Designing a nanobody against D,D-heptose 1,7-bisphosphate phosphatase

The target is D,D-heptose 1,7-bisphosphate phosphatase from Ignavibacteria: MKPSSRALFLDRDGTINEEVHFLSSPNEVRLIPGSAKAIREARQHGYKVFIITNQSGIARGYLTEIDLHHVHKRLLHLLAEEEAFIDDIYYCPHHPEAGIPPLNTVCPCRKPKPGMLLKAQEEHGVDLSQSFVIGDRIIDIETGHNAGARSILVLTGYGTTERSQLETSPTAKPEYIAQNLLDAVRYILSLNHQTNRENP

The starting nanobody, numbered sequentially along its chain: EVQLVESGGGLVQAGGSLRLSCVASGISIANAPMAWYRQPPGNERDWVATIVGHITAYADSVKGRFTVSRDNAKNTLYLQMNSLEPEDTATYYCWDASRNIWGQGTLVTVSS

The two are predicted to dock like this:
């Protein structure tokens, strides 16, 4: 039994799969090259892997939870074909202002609030202080900070634009800025070689 | 001790059905990412089906014929296999992806 309760919390769009704005159909799901390999390598080294995603398109009426379910089925299919697996998927369907009741509400789960990470900690026994949030937006970095986790920005998706804004941001600095998810995971794994330890 | 034990394999004629069971002990699989794999004679293991939370995904070769599910009360993962073909002949393995634990496998033989 692996003793690690460490995890990677991955944004979905622009990090694992290509950003297409309010992704609503399985036909639109395309993995970013190297994403499955990154997930597989992280899991091989004892990290649990979770998806955390804001899906305000549901509140806005652009897609349904049924549509989202089918998107996630396709995503899991594509990953499994490359032997990459996700421990769980967390999403926030809310927006504090936009959309229809009951989803147009303030909630604890919408990034940068840490609710999805806290739920994974409760459900899967994750040690957030030994875990990373990886995403293509400043909001992902802030989510990590708000949960007491470490954070990495990827330059896929919105990452290049978001990096420019980080230089003037007073609140959130990622530990590392990675070209893509595979680069982010390999950075994380390089840290483990410095402290190569089995649990008691 | 955590164990996964498969059962329900056997000999079946083409077109037939079987239901495989994978009973977990020592842990709850209710929130665990689980998968079925199969290993045809003389070949590598192939992914068959995955269940993560309420989401299921299937290999193209079995889609529409196989269904993965779980029964939390019995701590059991199932694979319902319908419209079986000789190409489905393999040893079927249950896998807990979170803990990287495999069952011992159960043999399914589909005769023409």

All structures and binding outcomes here are computer predictions, not measurements.

Q: If we mutate V to L at position 52 of the binder, should we expect an improvement over the parent, the best design so far?

A: No, expect a large decline. V52, in CDR2, rests against the target's L76 and D88, and with leucine the model finds no reliable binding pose. Both side chains are hydrophobic, so leucine's extra length or different branching may be the problem.

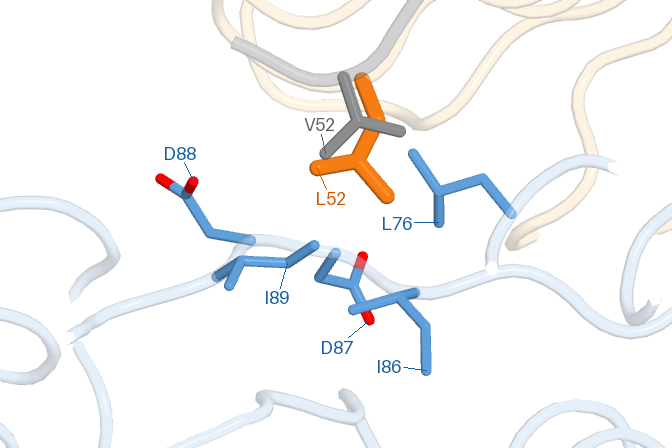
V to L at position 52 near L76 and D88, with the old side chain gray, the new one orange and target residues blue. Here and below, any dashes link polar atoms that lie close in one sampled model; the text goes by what most predictions agree on, which may be fewer bonds.

Q: Is predicted binding weaker or stronger with T to R at position 50 and Y to F at position 58?

A: Much weaker. In CDR2, T50 grazes the target's A80 and F85, while Y58 hydrogen-bonds through its backbone to H77. The variant's pose is uncertain. Phenylalanine keeps that backbone, so a bulky, charged arginine beside nonpolar residues is the likelier cause, though neither mutation is tested alone.

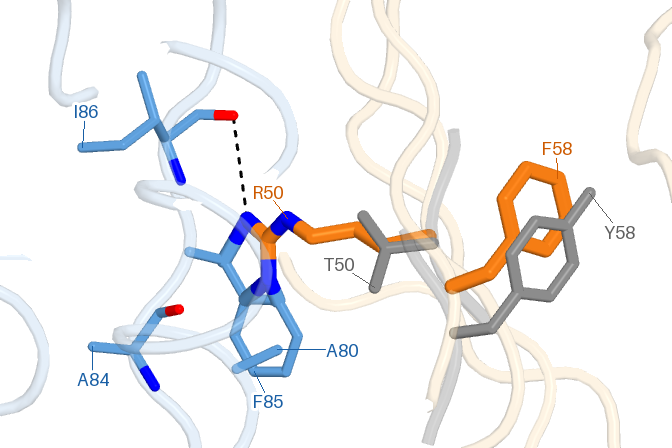
T to R at position 50 and Y to F at position 58, with the target's A80 and F85.

Q: After N to F at position 31 and S to N at position 98, is the binder predicted to attach better?

A: No, far less well. N31 in CDR1 brushes the target's D87, E123 and H124, and S98 in CDR3 brushes R43, K48 and D87. No convincing pose remains. Larger side chains might crowd these polar patches, but such light contacts do not explain the loss.

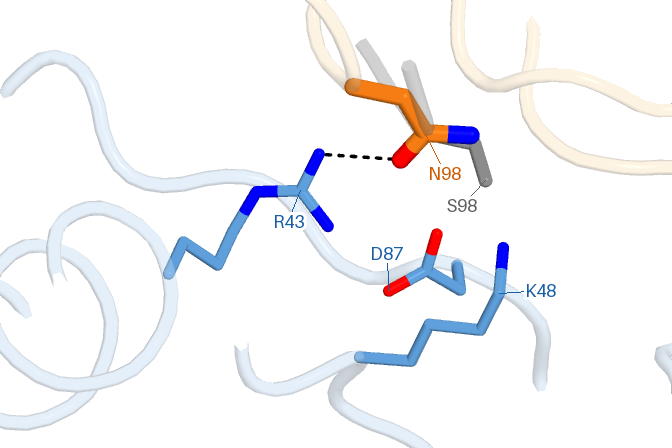
S to N at position 98, near the target's R43, K48 and D87.

Q: What is the expected outcome of P to D at position 33 with A to S at position 59?

A: Likely much impaired relative to the parent. P33 in CDR1 lies against the target's D87, and A59 in CDR2 only skims H77. The variant cannot be placed reliably. Losing proline's rigid ring and bringing a negative charge near D87 could both hurt, although the serine may contribute.

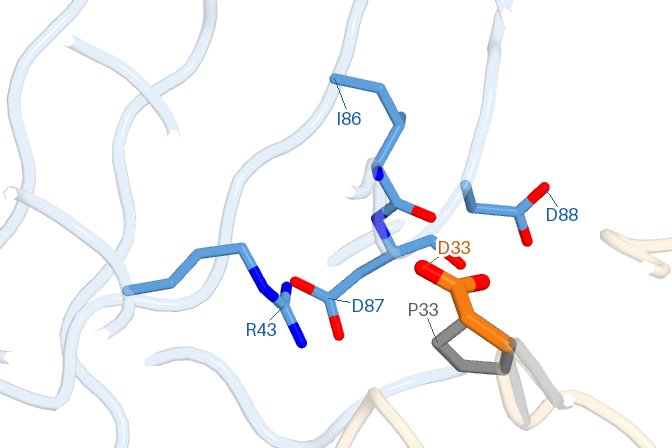
P to D at position 33, overlaid on the parent's pose near the target's I86, D87 and D88.

Q: Would ordering I to N at position 55 give me a better predicted binder?

A: No, a worse one. I55 in CDR2 nestles against H69, H72, K73 and L76 on a target helix. Asparagine leaves the pose in doubt, probably because its polar amide cannot replace isoleucine's hydrophobic packing.

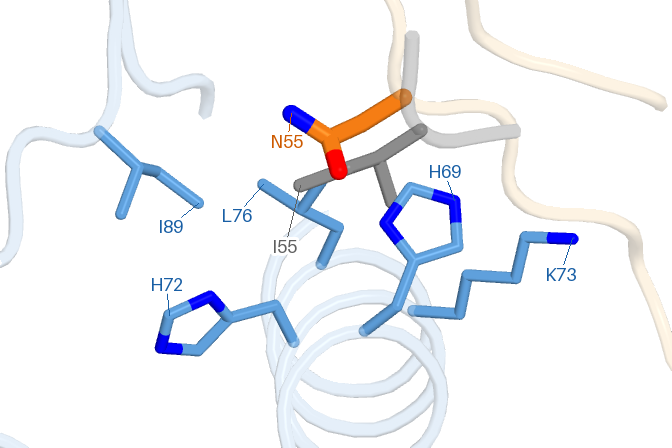
I to N at position 55, beside the target's H69, H72, K73 and L76.

Q: If we introduce H to Y at position 54 and W to S at position 95, should we expect an improvement?

A: No, expect a steep decline. H54 in CDR2 has marginal contact with the target's H69, whereas W95 in CDR3 presses against F85. No dependable pose emerges. Removing a large aromatic partner of F85 is a plausible cause, but the two effects cannot be separated.

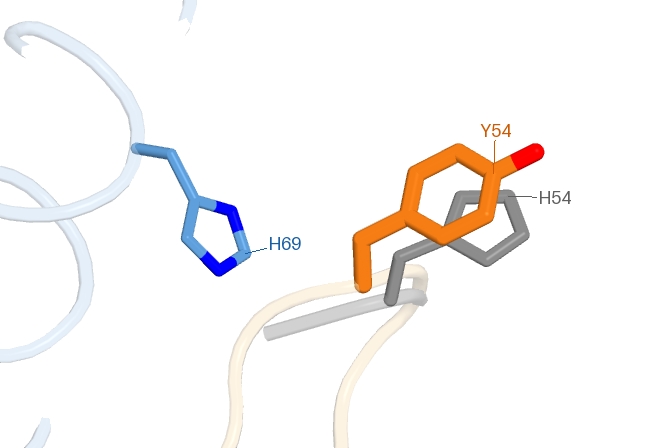
H to Y at position 54, overlaid on the parent's pose near the target's H69.

Q: Is predicted binding weaker or stronger with I to S at position 55?

A: Much weaker, with no reliable pose. Serine is small and polar, and presumably leaves bare the helical surface that isoleucine covers, from the target's H69 to L76.

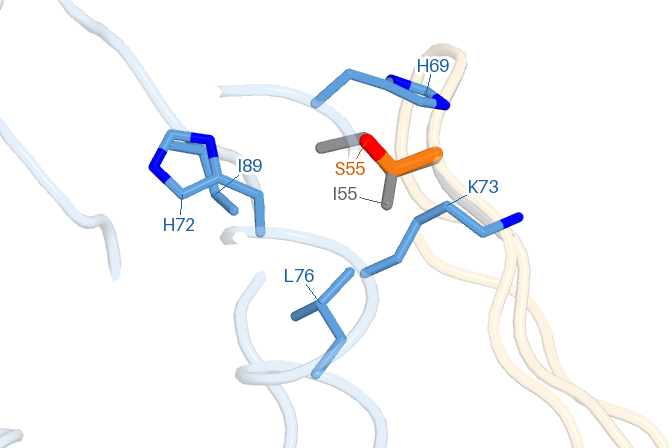
I to S at position 55, overlaid on the parent's pose beside the target's H69, H72, K73 and L76.

Q: After P to G at position 33 and S to N at position 98, is the binder predicted to attach better?

A: No, far less well, and its placement is uncertain. Glycine removes the ring that meets the target's D87 and may loosen CDR1. However, the asparagine near R43 and K48 also appears in an earlier losing pair, so either mutation could be responsible.

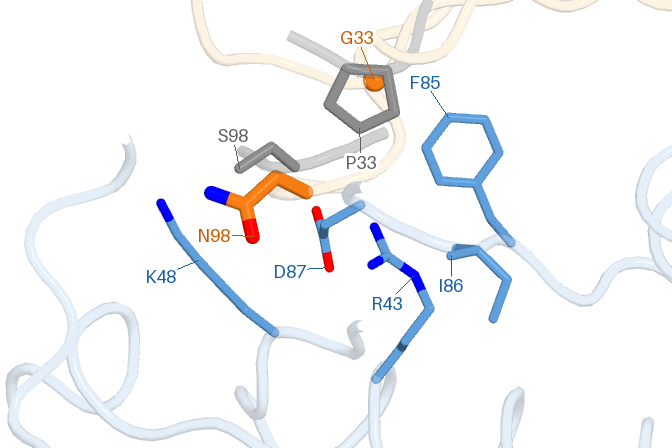
S to N at position 98 and P to G at position 33, with the target's R43, K48, I86 and D87.

Q: What is the expected outcome of V to R at position 52?

A: Likely much impaired. Valine's contacts with the target's L76 and D88 give way to an unresolved pose. Arginine could in principle pair with D88, but its failure alongside leucine's suggests that this spot has room only for a compact side chain.

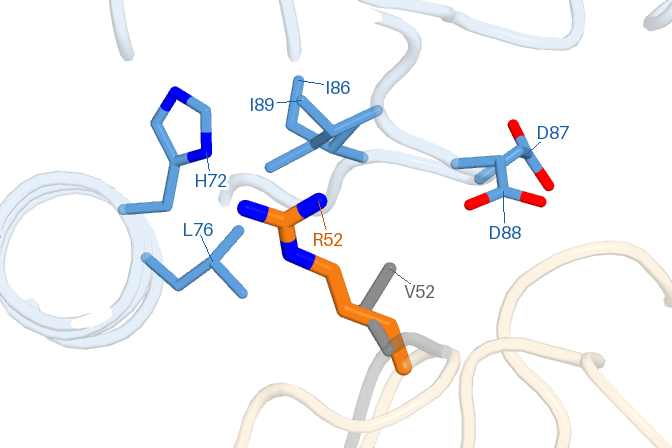
V to R at position 52, overlaid on the parent's pose near the target's L76 and D88.

Q: Would ordering N to T at position 31 give me a better predicted binder?

A: No, an equivalent one, so the parent stays. Threonine makes the same faint contacts with the target's D87, E123 and H124 as asparagine. One small polar residue appears to serve as well as the other.

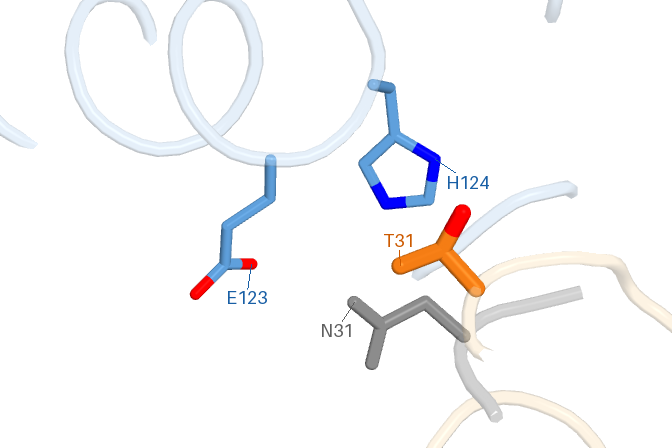
N to T at position 31, near the target's E123 and H124.

Q: If we introduce G to R at position 53, should we expect an improvement?

A: Yes, improvement is expected, and this becomes the parent. G53 in CDR2 has no steady contact with the target, but arginine forms salt bridges with D88 on a strand and E123 on a helix. Its long, positive side chain apparently reaches an acidic patch that glycine leaves unused.

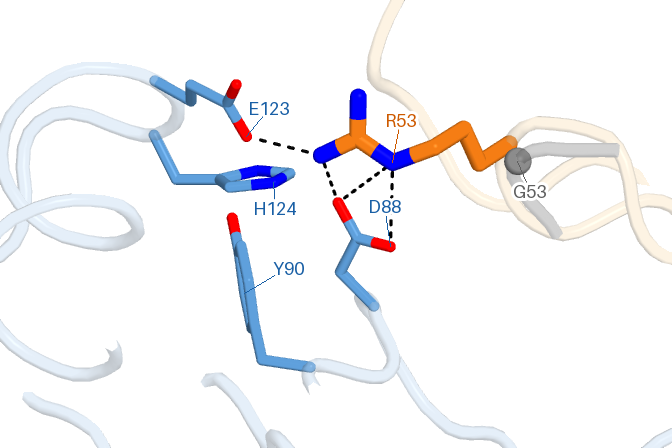
G to R at position 53, with the target's D88, Y90, E123 and H124.

Q: Is predicted binding weaker or stronger with A to S at position 32 and H to E at position 54?

A: Stronger, and both mutations carry forward. Position 32 in CDR1 makes no lasting target contact before or after, and E54 grazes the target's H69 just as histidine does. The contacts do not explain the gain or show which mutation supplies it.

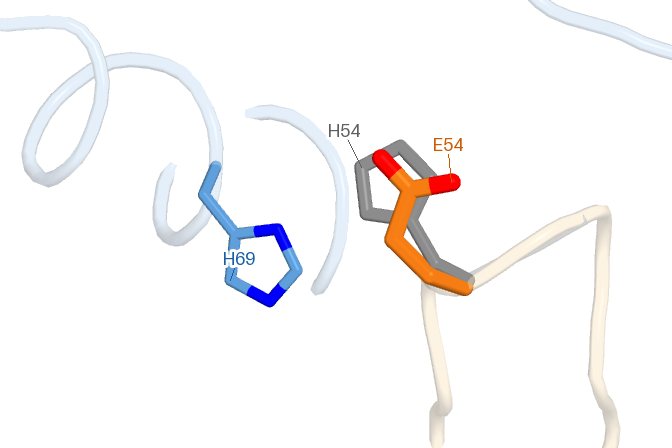
H to E at position 54, near the target's H69.

Q: After I to S at position 55 and S to E at position 98, is the binder predicted to attach better?

A: No, far less well. In this parent, S98 hydrogen-bonds to the target's K48, and I55 still covers the helix. The variant has no trustworthy pose. Serine at 55 is very damaging alone in an earlier round, so this says little about glutamate at 98.

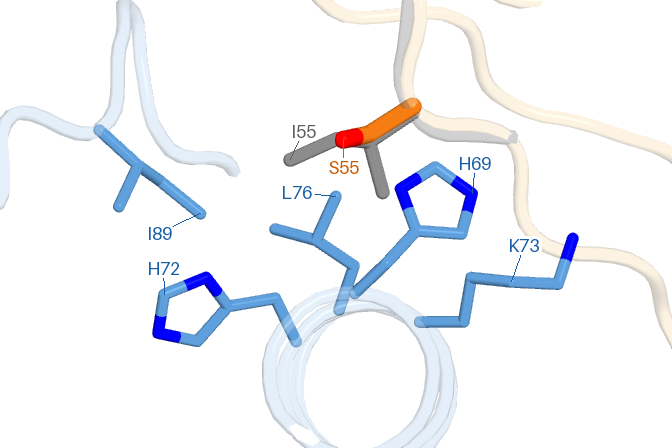
I to S at position 55, overlaid on the parent's pose beside the target's H69, H72, K73 and L76.

Q: What is the expected outcome of I to Q at position 55?

A: Likely much impaired, with no settled pose. Glutamine is longer than asparagine or serine, yet it too fails to replace isoleucine against the target's H69, H72, K73 and L76. This points to a need for hydrophobic character rather than length alone.

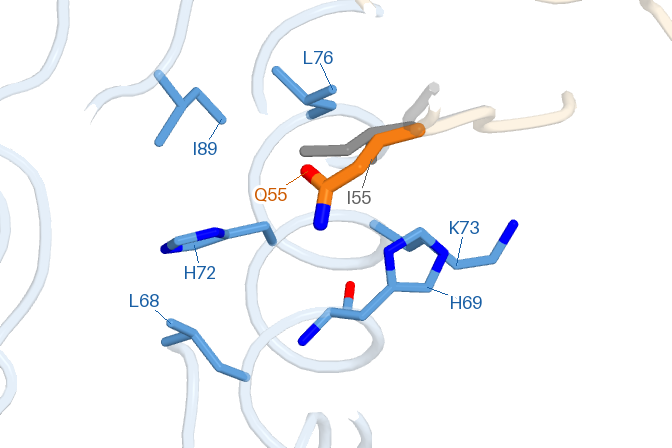
I to Q at position 55, overlaid on the parent's pose beside the target's H69, H72, K73 and L76.

Q: Would ordering N to R at position 31 give me a better predicted binder?

A: No, about the same, and it is not kept. N31 now hydrogen-bonds to the backbone of the target's E123. Arginine instead leans against E123 without a salt bridge, while the binder's A97 gains contact with F85. The exchanges may roughly cancel.

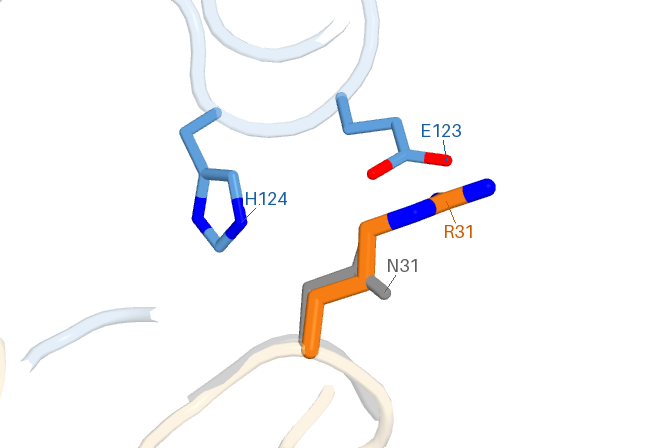
N to R at position 31, near the target's E123 and H124.

Q: If we introduce V to L at position 52 and R to I at position 53, should we expect an improvement?

A: No, expect a large decline, with no credible pose. Isoleucine cannot make arginine's salt bridges to the target's D88 and E123, and leucine again replaces the valine against L76. Since that leucine is very harmful alone in the first round, the cost of losing arginine is unclear.

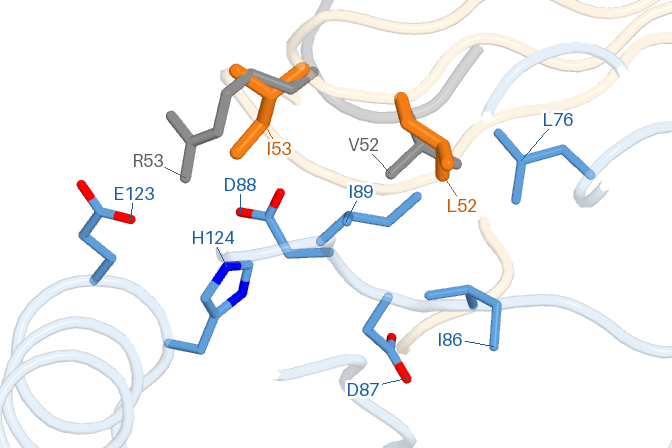
R to I at position 53 and V to L at position 52, overlaid on the parent's pose near the target's L76, D88 and E123.

Q: Is predicted binding weaker or stronger with A to T at position 35 and N to R at position 100?

A: Stronger, and both are kept. Neither original residue steadily contacts the target. T35 in CDR1 now skims F85, and R100 in CDR3 skims R43. These faint contacts, one between like charges, do not clearly explain the gain, and neither mutation can be credited alone.

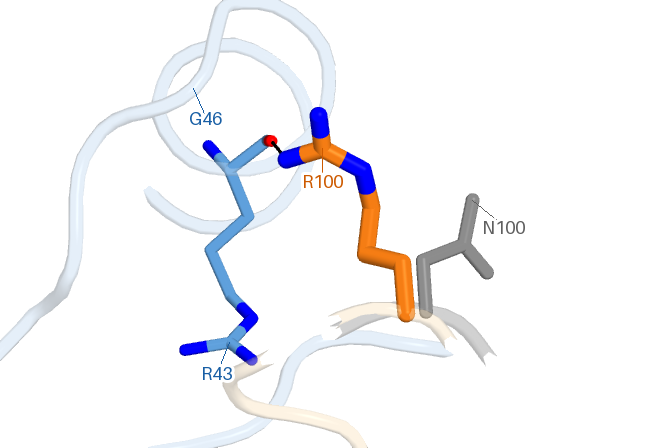
N to R at position 100, near the target's R43 and G46.

The best design overall carries S32, T35, R53, E54 and R100. It has a confidently modelled interface and is predicted to bind far better than the start: EVQLVESGGGLVQAGGSLRLSCVASGISIANSPMTWYRQPPGNERDWVATIVREITAYADSVKGRFTVSRDNAKNTLYLQMNSLEPEDTATYYCWDASRRIWGQGTLVTVSS

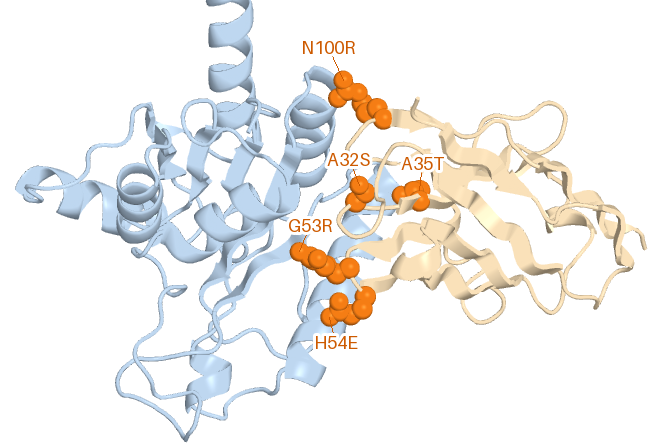
The final complex, with the target pale blue, the binder pale orange and the changed side chains as orange spheres.

Against this target, the predictions favor a binder whose CDR2 fits closely around L76. They favor hydrophobic I55 against the target's H69, H72, K73 and L76, compact V52 against L76 and D88, and positively charged R53 bridging D88 and E123. That arginine is the only gain traced to a single mutation.

The modelled interface also surrounds the target's F85 with the binder's Y37, W47, W95 and A97, and sets P33 against I86 and D87. Hydrogen bonds run from the binder's T56 to K73, Y58 to H77, A97 to R43, S98 to D87, and N31 to E123 and H124. Position 31 tolerates threonine or arginine without benefit.

The predictions argue against polar residues at binder position 55 and larger ones at 52. More tentatively, because these mutations come only in pairs, they discourage replacing P33, W95 or S98, or putting arginine at 50.